Biochemist: The target is immunity protein 7 (Im7), the bacterial protein that neutralises the toxin colicin E7. Both starting sequences come first.

Target, Im7: MIEVNGWAVIRESYKEEDDDNELLNSIVKQIESKLNELDYRNEFYSLKCLNGTYHLSIMVNHNHRTVTEHVIDFFKWIAQISKGSYGIMYVQDDEDIERGNEDKFKVWSMKKGKVVELNDIYLSPLNPEIEE

Starting binder, a 94-residue minibinder: HSGLSRAERKRRAERMAEEIKQDLAEAKALLAQLKQNPGNQQAMQRLLRQVQKLQAQAAEALAIGGEDEEQYKRLGQYRKQANKIPRLAVKAGQ

Predicted starting complex, target first:
């Protein structure tokens, strides 16, 4: 079973001087259009505008890695089209024995147009009785 | 309190949004002048007064027409930009 919990703040630029509402609205339109094409859009994703800022929420519980790969690809695509966006996803796959991740989270960090996979240092390992 | 209909509130908020857009553009021009001449105290004082005006205008416009989704988004973006200007002005003055 695979769990994803994540969010992103959608921004057109990482520099405050380069704020551009028309560019932001264009990026948001692209995200909304992409969401309309995705399976599970209403089950996995929420895009809200709160006080002039757009927030994307991601919540997944699914048993197929292909579904998770598509979620990660979407997160990467957001970073590519919106260089100012930042966010994070916590991914737990309790069957990822090949990489030794069955009892820990992998973190996907979005910042400055890039998404990087990192080891979680806050919640992992999930089985504290064997924690040293 | 006012007896304004939803349509009347929407129209008034739209007019206020256009005024805010123009006033925000003026504030950005003052910020650009300050970036070119950080010691320009007149530009700084005008900018701070303009920002106070913008913040009040945005709050009023949201109270009148913020129930309309498009006006909420538009006015929220203008308010967000106006709120950033004082910090950018301090940075420019350094």
């Amino acid at each position: 079973m695979i769990e994803v919990n994540g969010w992103a703040v959608i921004r057109e630029s990482y520099k405050e001087e380069d704020d551009d509402n028309e560019l932001l609205n264009s990026i948001v339109k692209q995200i909304e259009s992409k969401l309309n094409e995705l399976d599970y859009r209403n089950e996995f994703y929420s895009l809200k505008c709160l006080n002039g800022t757009y927030h994307l929420s991601i919540m997944v519980n699914h048993n197929h890695r292909t579904v998770t790969e598509h979620v990660i690809d979407f997160f990467k695509w957001i970073a590519q089209i919106s260089k100012g966006s930042y966010g994070i996803m916590y991914v737990q796959d309790d069957e990822d024995i090949e990489r030794g991740n069955e009892d820990k989270f992998k973190v996907w960090s979005m910042k400055k147009g890039k998404v990087v996979e990192l080891n979680d240092i806050y919640l992992s390992p999930l089985n504290p009785e064997i924690e040293e | 309190h006012s007896g304004l209909s939803r349509a009347e509130r929407k129209r008034r908020a739209e007019r206020m949004a256009e005024e805010i857009k123009q006033d925000l553009a003026e504030a950005k021009a003052l910020l650009a002048q300050l970036k070119q001449n950080p010691g320009n105290q007149q530009a700084m004082q005008r900018l701070l007064r303009q920002v106070q005006k913008l913040q009040a205008q945005a709050a009023e416009a949201l109270a009148i027409g913020g129930e309309d989704e498009e006006q909420y988004k538009r006015l929220g973006q203008y308010r967000k930009q106006a709120n950033k200007i004082p910090r950018l002005a301090v940075k420019a003055g350094q």

Which part of Im7 does the binder sit on?

Structural biologist: It sits on a patch made of an acidic loop (Glu16, Glu17, Asp19), a neighbouring helix (Asn21, Leu24, Asn25) and a stretch of strand and loop from Cys49 to Tyr54. The binder covers it mostly with its third helix. At one end, Tyr72 hydrogen-bonds to the backbone of the target's Asn51 and Lys73 lies against Cys49. In the middle, Gln77 and Gln81 reach Asn21, Gln77 also reaches Asn25, and Lys80 reaches Thr53. At the far end, Lys84, Arg87 and Lys91 form salt bridges with Asp19, Glu16 and Glu17 respectively. Every structure here is a model, and whether a mutation helps or hurts binding is likewise a computed judgement, not a measurement.

Biochemist: Start with helix 1 of the binder. What does Lys35 to Arg do, with one basic side chain replacing another?

Structural biologist: It ranks level with the starting design, which stays the current lead. Lys35 sits at the fringe and only grazes the target's Glu17, and Arg35 does the same. The positive charge is kept and so is the slight contact, which probably explains the tie.

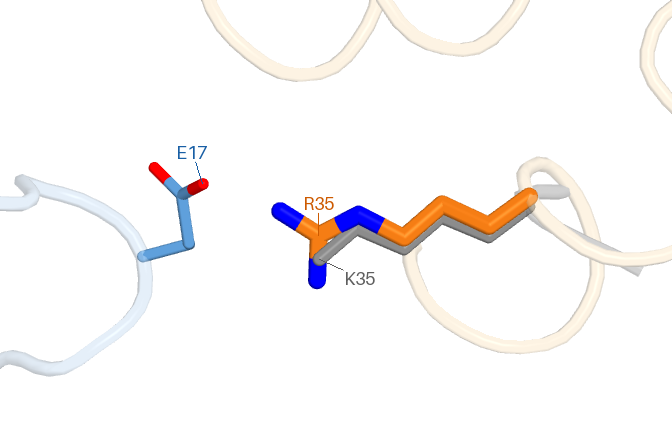
Close-up of Lys35 to Arg beside the target's Glu17, with the old side chain gray, the new one orange and the target blue. These views use one predicted model apiece and draw its polar contacts as dashes; only those that persist from model to model count as bonds in the text.

Biochemist: Now helix 3. Lys73 to Leu swaps a long charged chain for a greasy one. How does that mutant fare?

Structural biologist: It ranks far lower, so Lys73 stays. In the current lead, Lys73 rests against the target's Cys49. With Leu73 the modelled complex has no placement that can be trusted, so its contacts can't be read and they don't explain the drop.

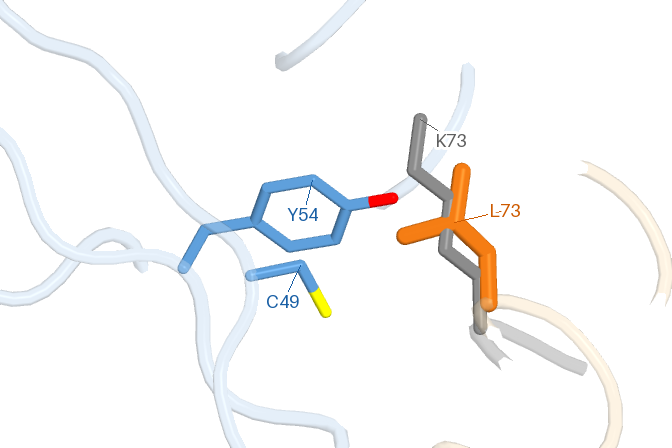
Close-up of Lys73 to Leu, with the target's Cys49 and Tyr54.

Biochemist: And Lys84 to Arg, further along the same helix, near the acidic loop?

Structural biologist: This mutant outperforms its parent in silico and becomes the current lead. Lys84 forms a salt bridge with the target's Asp19 alone, whereas Arg84 pairs with both Glu16 and Asp19. A likely reason is that arginine's broader charged group can serve two acids at once. Nearby, the binder's Lys28 now also pairs with Asp19, and Lys80 bonds to the backbone of Gly52.

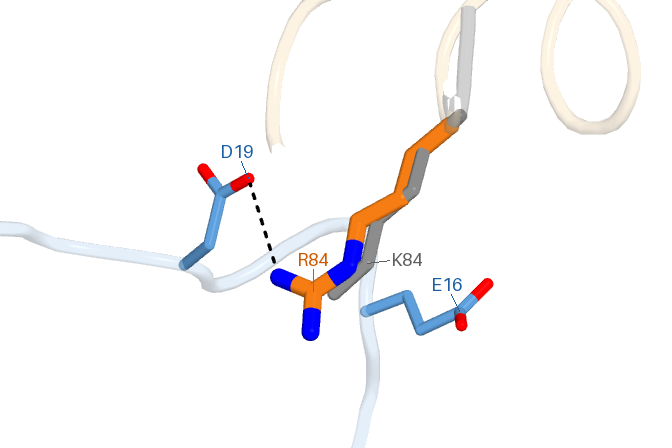
Close-up of Lys84 to Arg, with the target's Glu16 and Asp19.

Biochemist: With Arg84 in place, take a double mutant: Gln77 to Thr and Lys80 to Leu, both mid-helix.

Structural biologist: The pair ranks lower, and neither mutation is kept. Gln77 had touched the target's Asn21 and Gly52 and hydrogen-bonded to Asn25; Thr77 keeps only Gly52. Lys80 had bonded to the backbone of Gly52, while Leu80 makes only slight contact there and with Thr53. Losing polar partners on a polar surface may well be the cost, but the two changes came together, so the blame can't be divided.

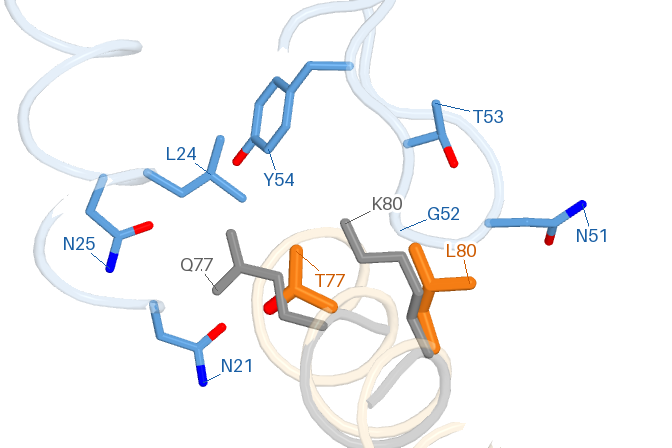
Close-up of Gln77 to Thr and Lys80 to Leu, with the target's Asn21, Leu24, Asn25, Asn51, Gly52, Thr53 and Tyr54.

Biochemist: What about Gln81 to Asn, the same amide on a shorter chain?

Structural biologist: That one ranks higher and is carried forward. The contacts don't say why: Gln81 hydrogen-bonds to both Asp19 and Asn21 of the target, while Asn81 is modelled with only the Asn21 bond. A shorter side chain has less freedom to lose on binding, which may help, but that is a guess.

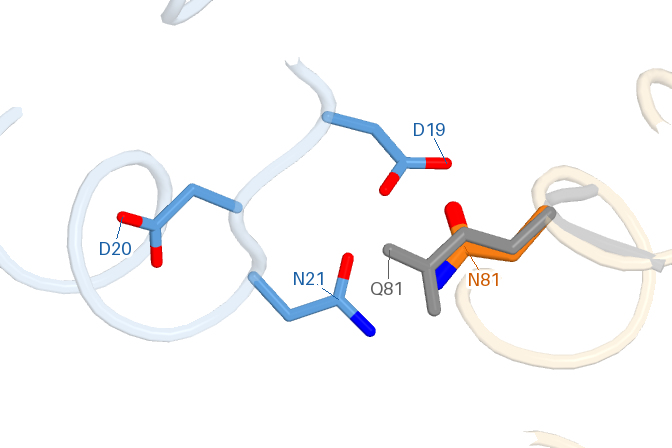
Close-up of Gln81 to Asn, with the target's Asp19, Asp20 and Asn21.

Biochemist: Gly76 has no side chain at all. Does Gly76 to Ser change anything?

Structural biologist: Hardly; the mutant ranks about equal, and the current lead keeps Gly76. The contacts do change. Gly76 only brushes the target's Asn51 and Gly52, while Ser76 settles against Asn51 and hydrogen-bonds to the backbone of Gly52. The binder's Arg79 also picks up a bond to Asn51, but Tyr72 loses its contact with Leu50. Gains and losses may roughly cancel.

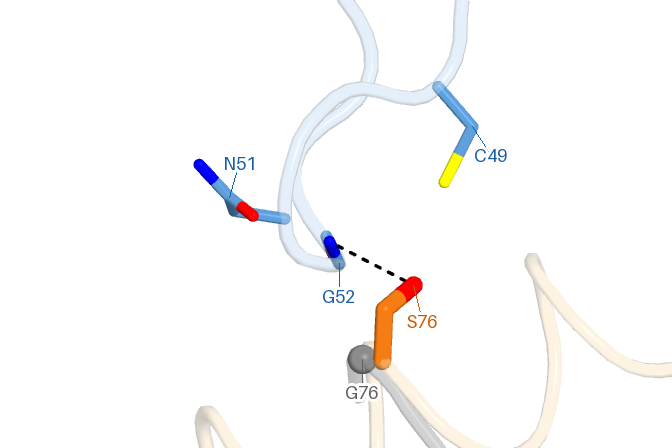
Close-up of Gly76 to Ser, with the target's Cys49, Asn51 and Gly52.

Biochemist: Then try that same serine together with a new residue at 73: Lys73 to Val plus Gly76 to Ser.

Structural biologist: The double mutant outperforms its parent in silico, and both mutations enter the current lead. Val73 touches the target's Cys49, as Lys73 did, and adds Tyr54. Ser76 makes the same contacts as it did alone. Since serine alone made little difference, the gain seems to depend on valine, perhaps because a compact greasy side chain suits the space beside Cys49 and Tyr54. Valine without the serine is untested, though.

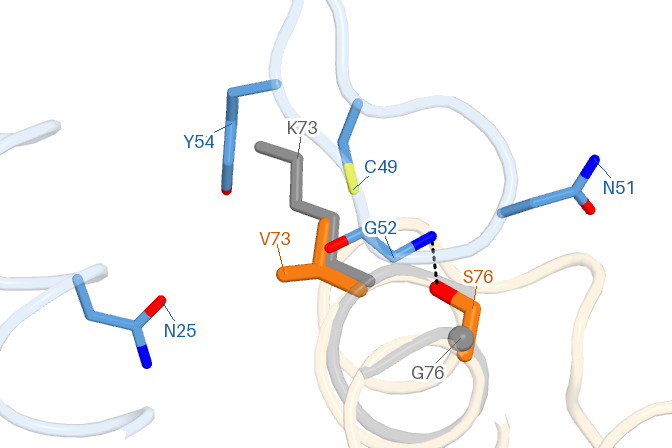
Close-up of Lys73 to Val and Gly76 to Ser, with the target's Asn25, Cys49, Asn51, Gly52 and Tyr54.

Biochemist: Next, strip that side chain away and enlarge another: Val73 to Gly with Leu88 to Phe, near the acidic end.

Structural biologist: This pair ranks far lower, and the current lead stands. Val73 had covered Cys49 and Tyr54, and Leu88 had rested on the target's Glu17. The mutant has no dependable modelled pose, so nothing can be said about its new contacts. Removing a greasy side chain and loosening the helix with glycine could both hurt, but the pair doesn't show which mutation matters more.

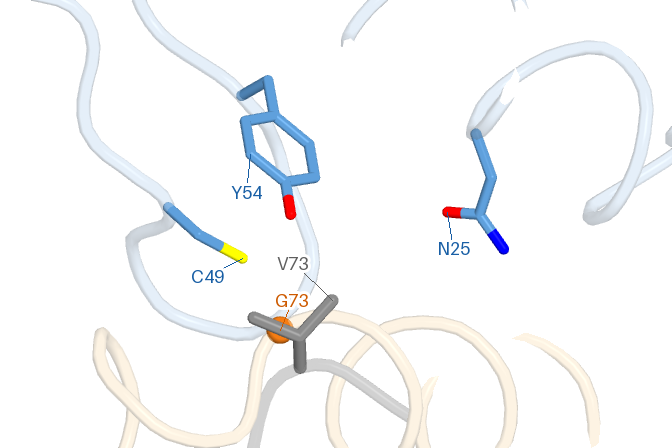
Close-up of Val73 to Gly, with the target's Asn25, Cys49 and Tyr54.

Biochemist: Does Val73 to Leu, one carbon larger and still greasy, behave differently?

Structural biologist: It also ranks far lower, so Val73 stays. Leu73 still touches Cys49 but loses Tyr54. Greasiness alone evidently isn't enough here; the longer side chain probably fits the space less well.

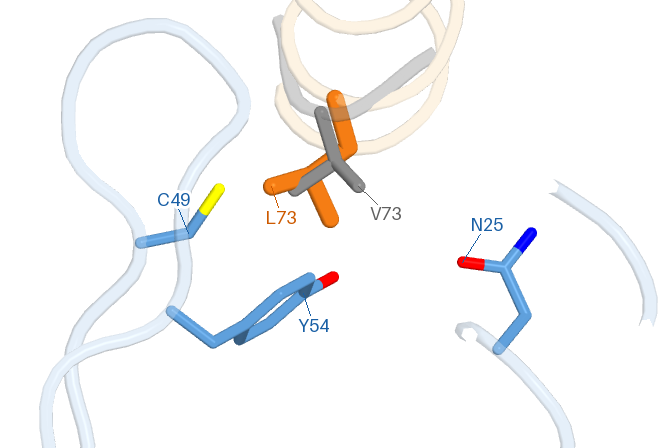
Close-up of Val73 to Leu, with the target's Asn25, Cys49 and Tyr54.

Biochemist: Now two basic residues at once: Lys80 to Tyr and Arg87 to Ala.

Structural biologist: The double mutant ranks far lower and is dropped. In the current lead, Lys80 bonds to the backbone of the target's Gly52 and Arg87 forms a salt bridge with Glu16. Both positive charges go, which is a plausible handicap beside an acidic loop. The mutant's own pose is too uncertain to read, and the two effects can't be separated.

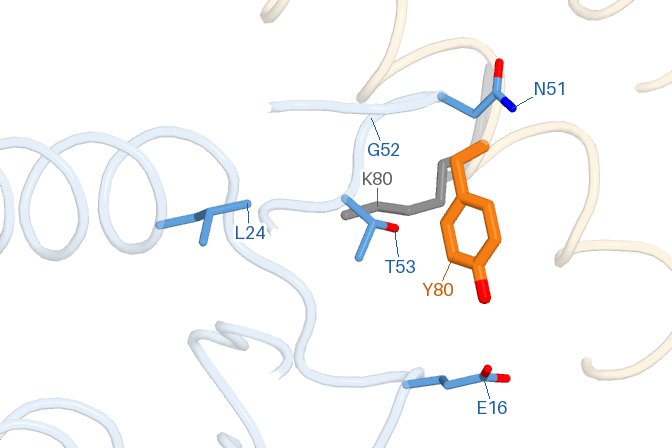
Close-up of Lys80 to Tyr, laid onto the earlier design's pose, with the target's Glu16, Leu24, Asn51, Gly52 and Thr53.

Biochemist: Back to 81. What does Asn81 to Ser do, smaller but still polar?

Structural biologist: It ranks lower, and Asn81 remains. In the current lead, Asn81 hydrogen-bonds to the target's Asp19 and Asn21, and Ser81 is modelled with the same two partners. The listed contacts therefore don't account for the drop.

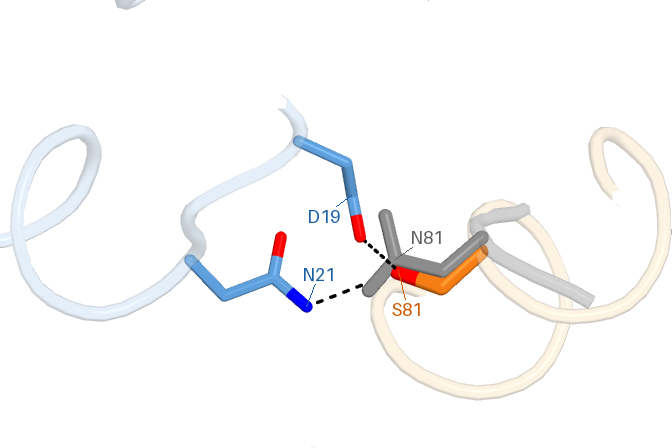
Close-up of Asn81 to Ser, with the target's Asp19 and Asn21.

Biochemist: And a pair at the acidic end, Arg84 to Tyr with Leu88 to Val?

Structural biologist: That mutant ranks far lower, so Arg84 and Leu88 stay. Arg84 holds Glu16 and Asp19 through salt bridges, which a neutral tyrosine cannot form. That probably contributes, but Leu88, which rests on Glu17, changed too, and the modelled pose is not reliable enough to assign shares.

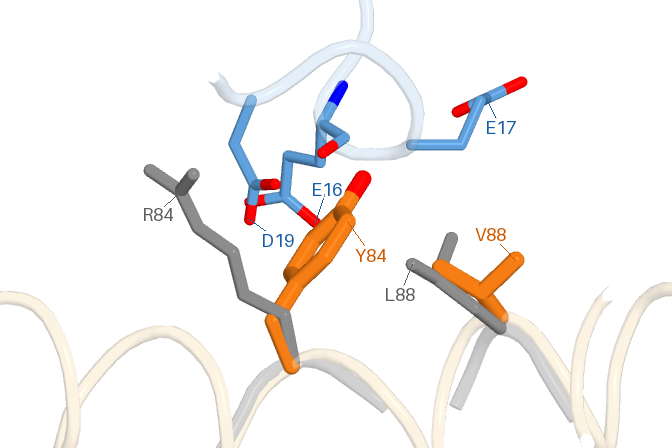
Close-up of Arg84 to Tyr and Leu88 to Val, laid onto the earlier design's pose, with the target's Glu16, Glu17 and Asp19.

Biochemist: At 76, how does Ser76 to Val compare, close in size but greasy?

Structural biologist: It ranks far lower, and Ser76 is kept. Val76 still lies against the target's Asn51 and Gly52, but it cannot make serine's hydrogen bond to the Gly52 backbone. The binder's Tyr72 also loses its bond to the Asn51 backbone. Bulk without polarity seems a poor trade here.

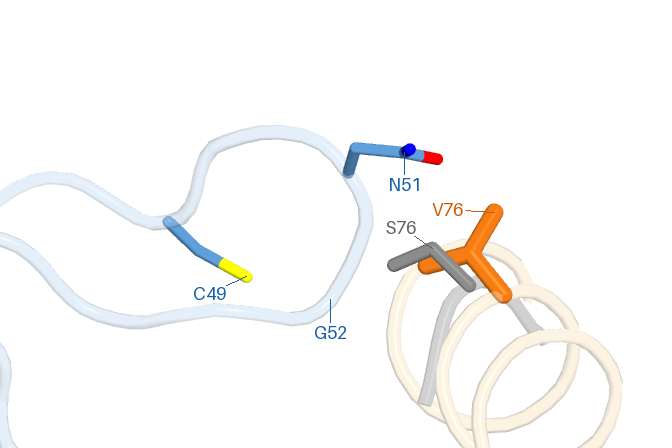
Close-up of Ser76 to Val, with the target's Cys49, Asn51 and Gly52.

Biochemist: Leu88 to Phe has only appeared in a pair. What does it do alone?

Structural biologist: Alone it underperforms the current lead in silico, so Leu88 stays. The contacts would suggest otherwise: Leu88 touches Glu17, Phe88 touches both Glu16 and Glu17, and the binder's Lys35 gains a salt bridge with Glu17. More contact does not bring a better predicted result, and the model doesn't show why.

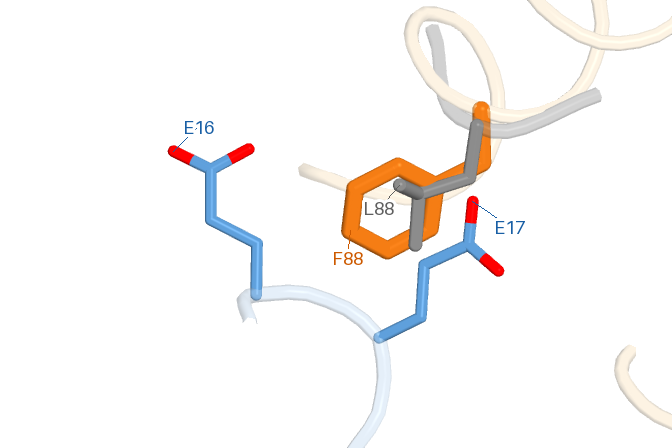
Close-up of Leu88 to Phe, with the target's Glu16 and Glu17.

Biochemist: And Ser76 to Glu, which is polar but long and negatively charged?

Structural biologist: It ranks far lower, so serine holds its place. Glu76 still touches Asn51 but loses the bond to the Gly52 backbone, and Tyr72 again loses its bond to the Asn51 backbone. The larger, charged side chain probably disturbs this close stretch of the interface.

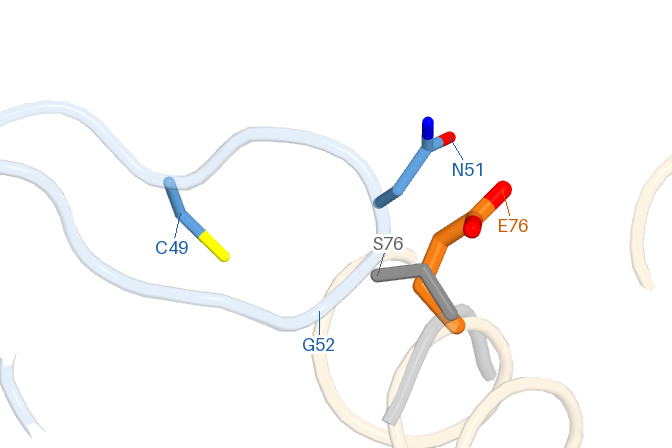
Close-up of Ser76 to Glu, with the target's Cys49, Asn51 and Gly52.

Biochemist: Another pair: Asn81 to His with Arg84 to Val.

Structural biologist: The pair ranks far lower, and neither mutation is adopted. His81 keeps a hydrogen bond to the target's Asn21 and touches Asp19 without bonding to it. Val84 still touches Glu16 but has no charge, so both of Arg84's salt bridges vanish, and Lys28 loses its own with Asp19. The lost charge pairing is a likely factor, though histidine's share is unknown.

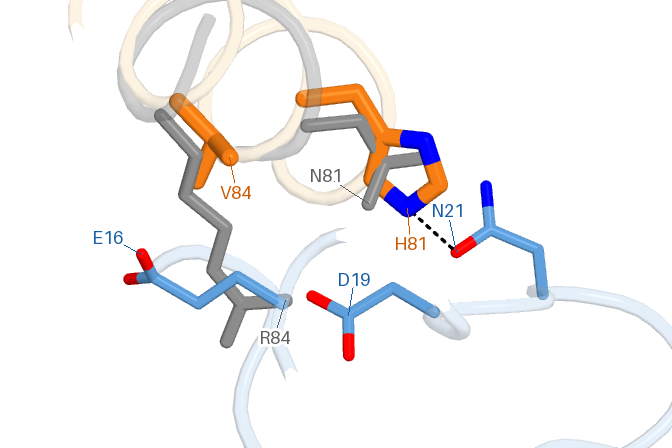
Close-up of Asn81 to His and Arg84 to Val, with the target's Glu16, Asp19 and Asn21.

Biochemist: What if 84 stays polar but neutral, as in Arg84 to Asn?

Structural biologist: This mutant ranks lower, and Arg84 stays. Asn84 is shorter and uncharged, and it holds no lasting contact with the target, whereas Arg84 pairs with Glu16 and Asp19. Polarity without charge or reach is probably too little here.

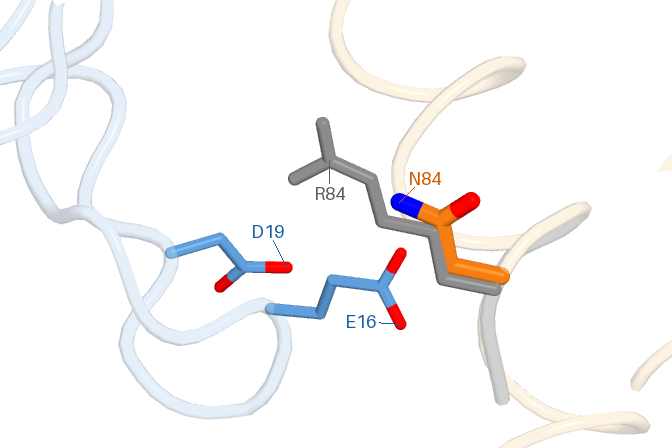
Close-up of Arg84 to Asn, with the target's Glu16 and Asp19.

Biochemist: And Arg84 to Glu, which reverses the charge?

Structural biologist: It ranks far lower, and the current lead is unchanged. Glu84 puts a negative charge close to the target's Glu16 and Asp19, so repulsion is the likely reason. The modelled pose shifts, Lys80 loses its bond to the Gly52 backbone, and Asn81 loses its bond to Asp19.

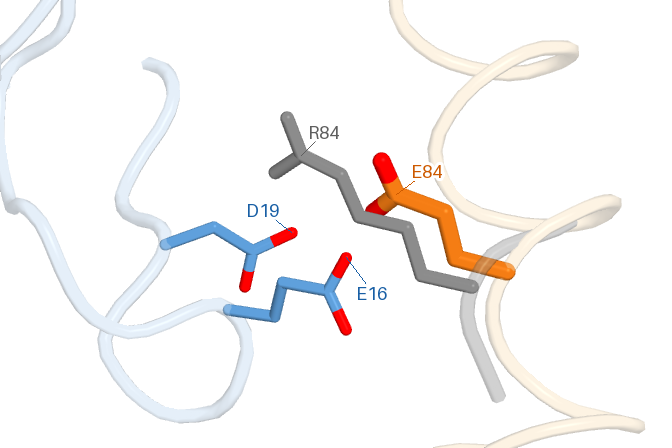
Close-up of Arg84 to Glu, with the target's Glu16 and Asp19.

Biochemist: Which design finishes on top?

Structural biologist: The one carrying Lys73 to Val, Gly76 to Ser, Gln81 to Asn and Lys84 to Arg. It ranks far higher than the starting design, with a confidently modelled interface, though its real binding is unknown.

Final binder: HSGLSRAERKRRAERMAEEIKQDLAEAKALLAQLKQNPGNQQAMQRLLRQVQKLQAQAAEALAIGGEDEEQYVRLSQYRKNANRIPRLAVKAGQ

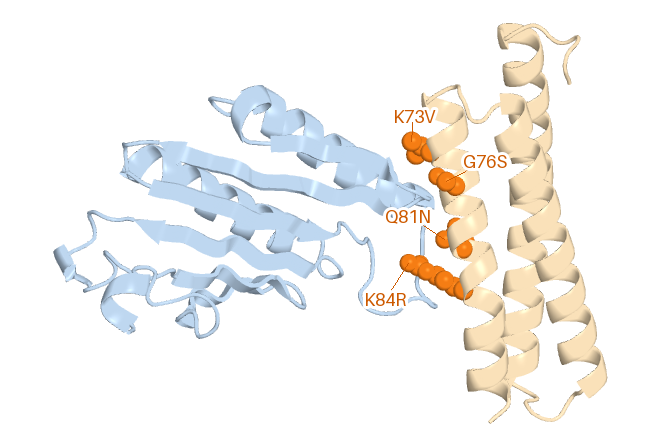
The whole final complex, with the target pale blue, the binder pale orange and the side chains that differ from the start shown as orange spheres.

Biochemist: So what does this patch of Im7 want from a binder?

Structural biologist: The predictions favor positive charge facing the acidic loop. Position 84 is the clearest case: arginine ranks above lysine, asparagine ranks lower, and glutamate far lower. Tyrosine and valine also fail there, but only in pairs. Arg87 and Lys28 add salt bridges to Glu16 and Asp19; Arg87 was replaced only alongside Lys80, and Lys28 never was.

Beside Cys49 and Tyr54, position 73 favors compact, greasy valine. Leucine ranks far lower whether it replaces lysine or valine, and glycine fails in a pair. Position 76 wants something small: glycine and serine rank about equal where compared directly, while valine and glutamate fall far behind. Tyr72, never mutated, bonds to the Asn51 backbone in the final model, and both of those poor replacements at 76 lose that bond.

At 81, asparagine ranks above glutamine and serine, for reasons the contacts leave open. At 88, leucine is favored over phenylalanine. Gln77 and Lys80 look worth keeping for their polar contacts with Asn25 and Gly52, but they were tested only in double mutants, so that advice is tentative. Above all, avoid negative charge near Glu16 and Asp19, avoid bulk at 76, and don't assume that more contact means a better predicted binder.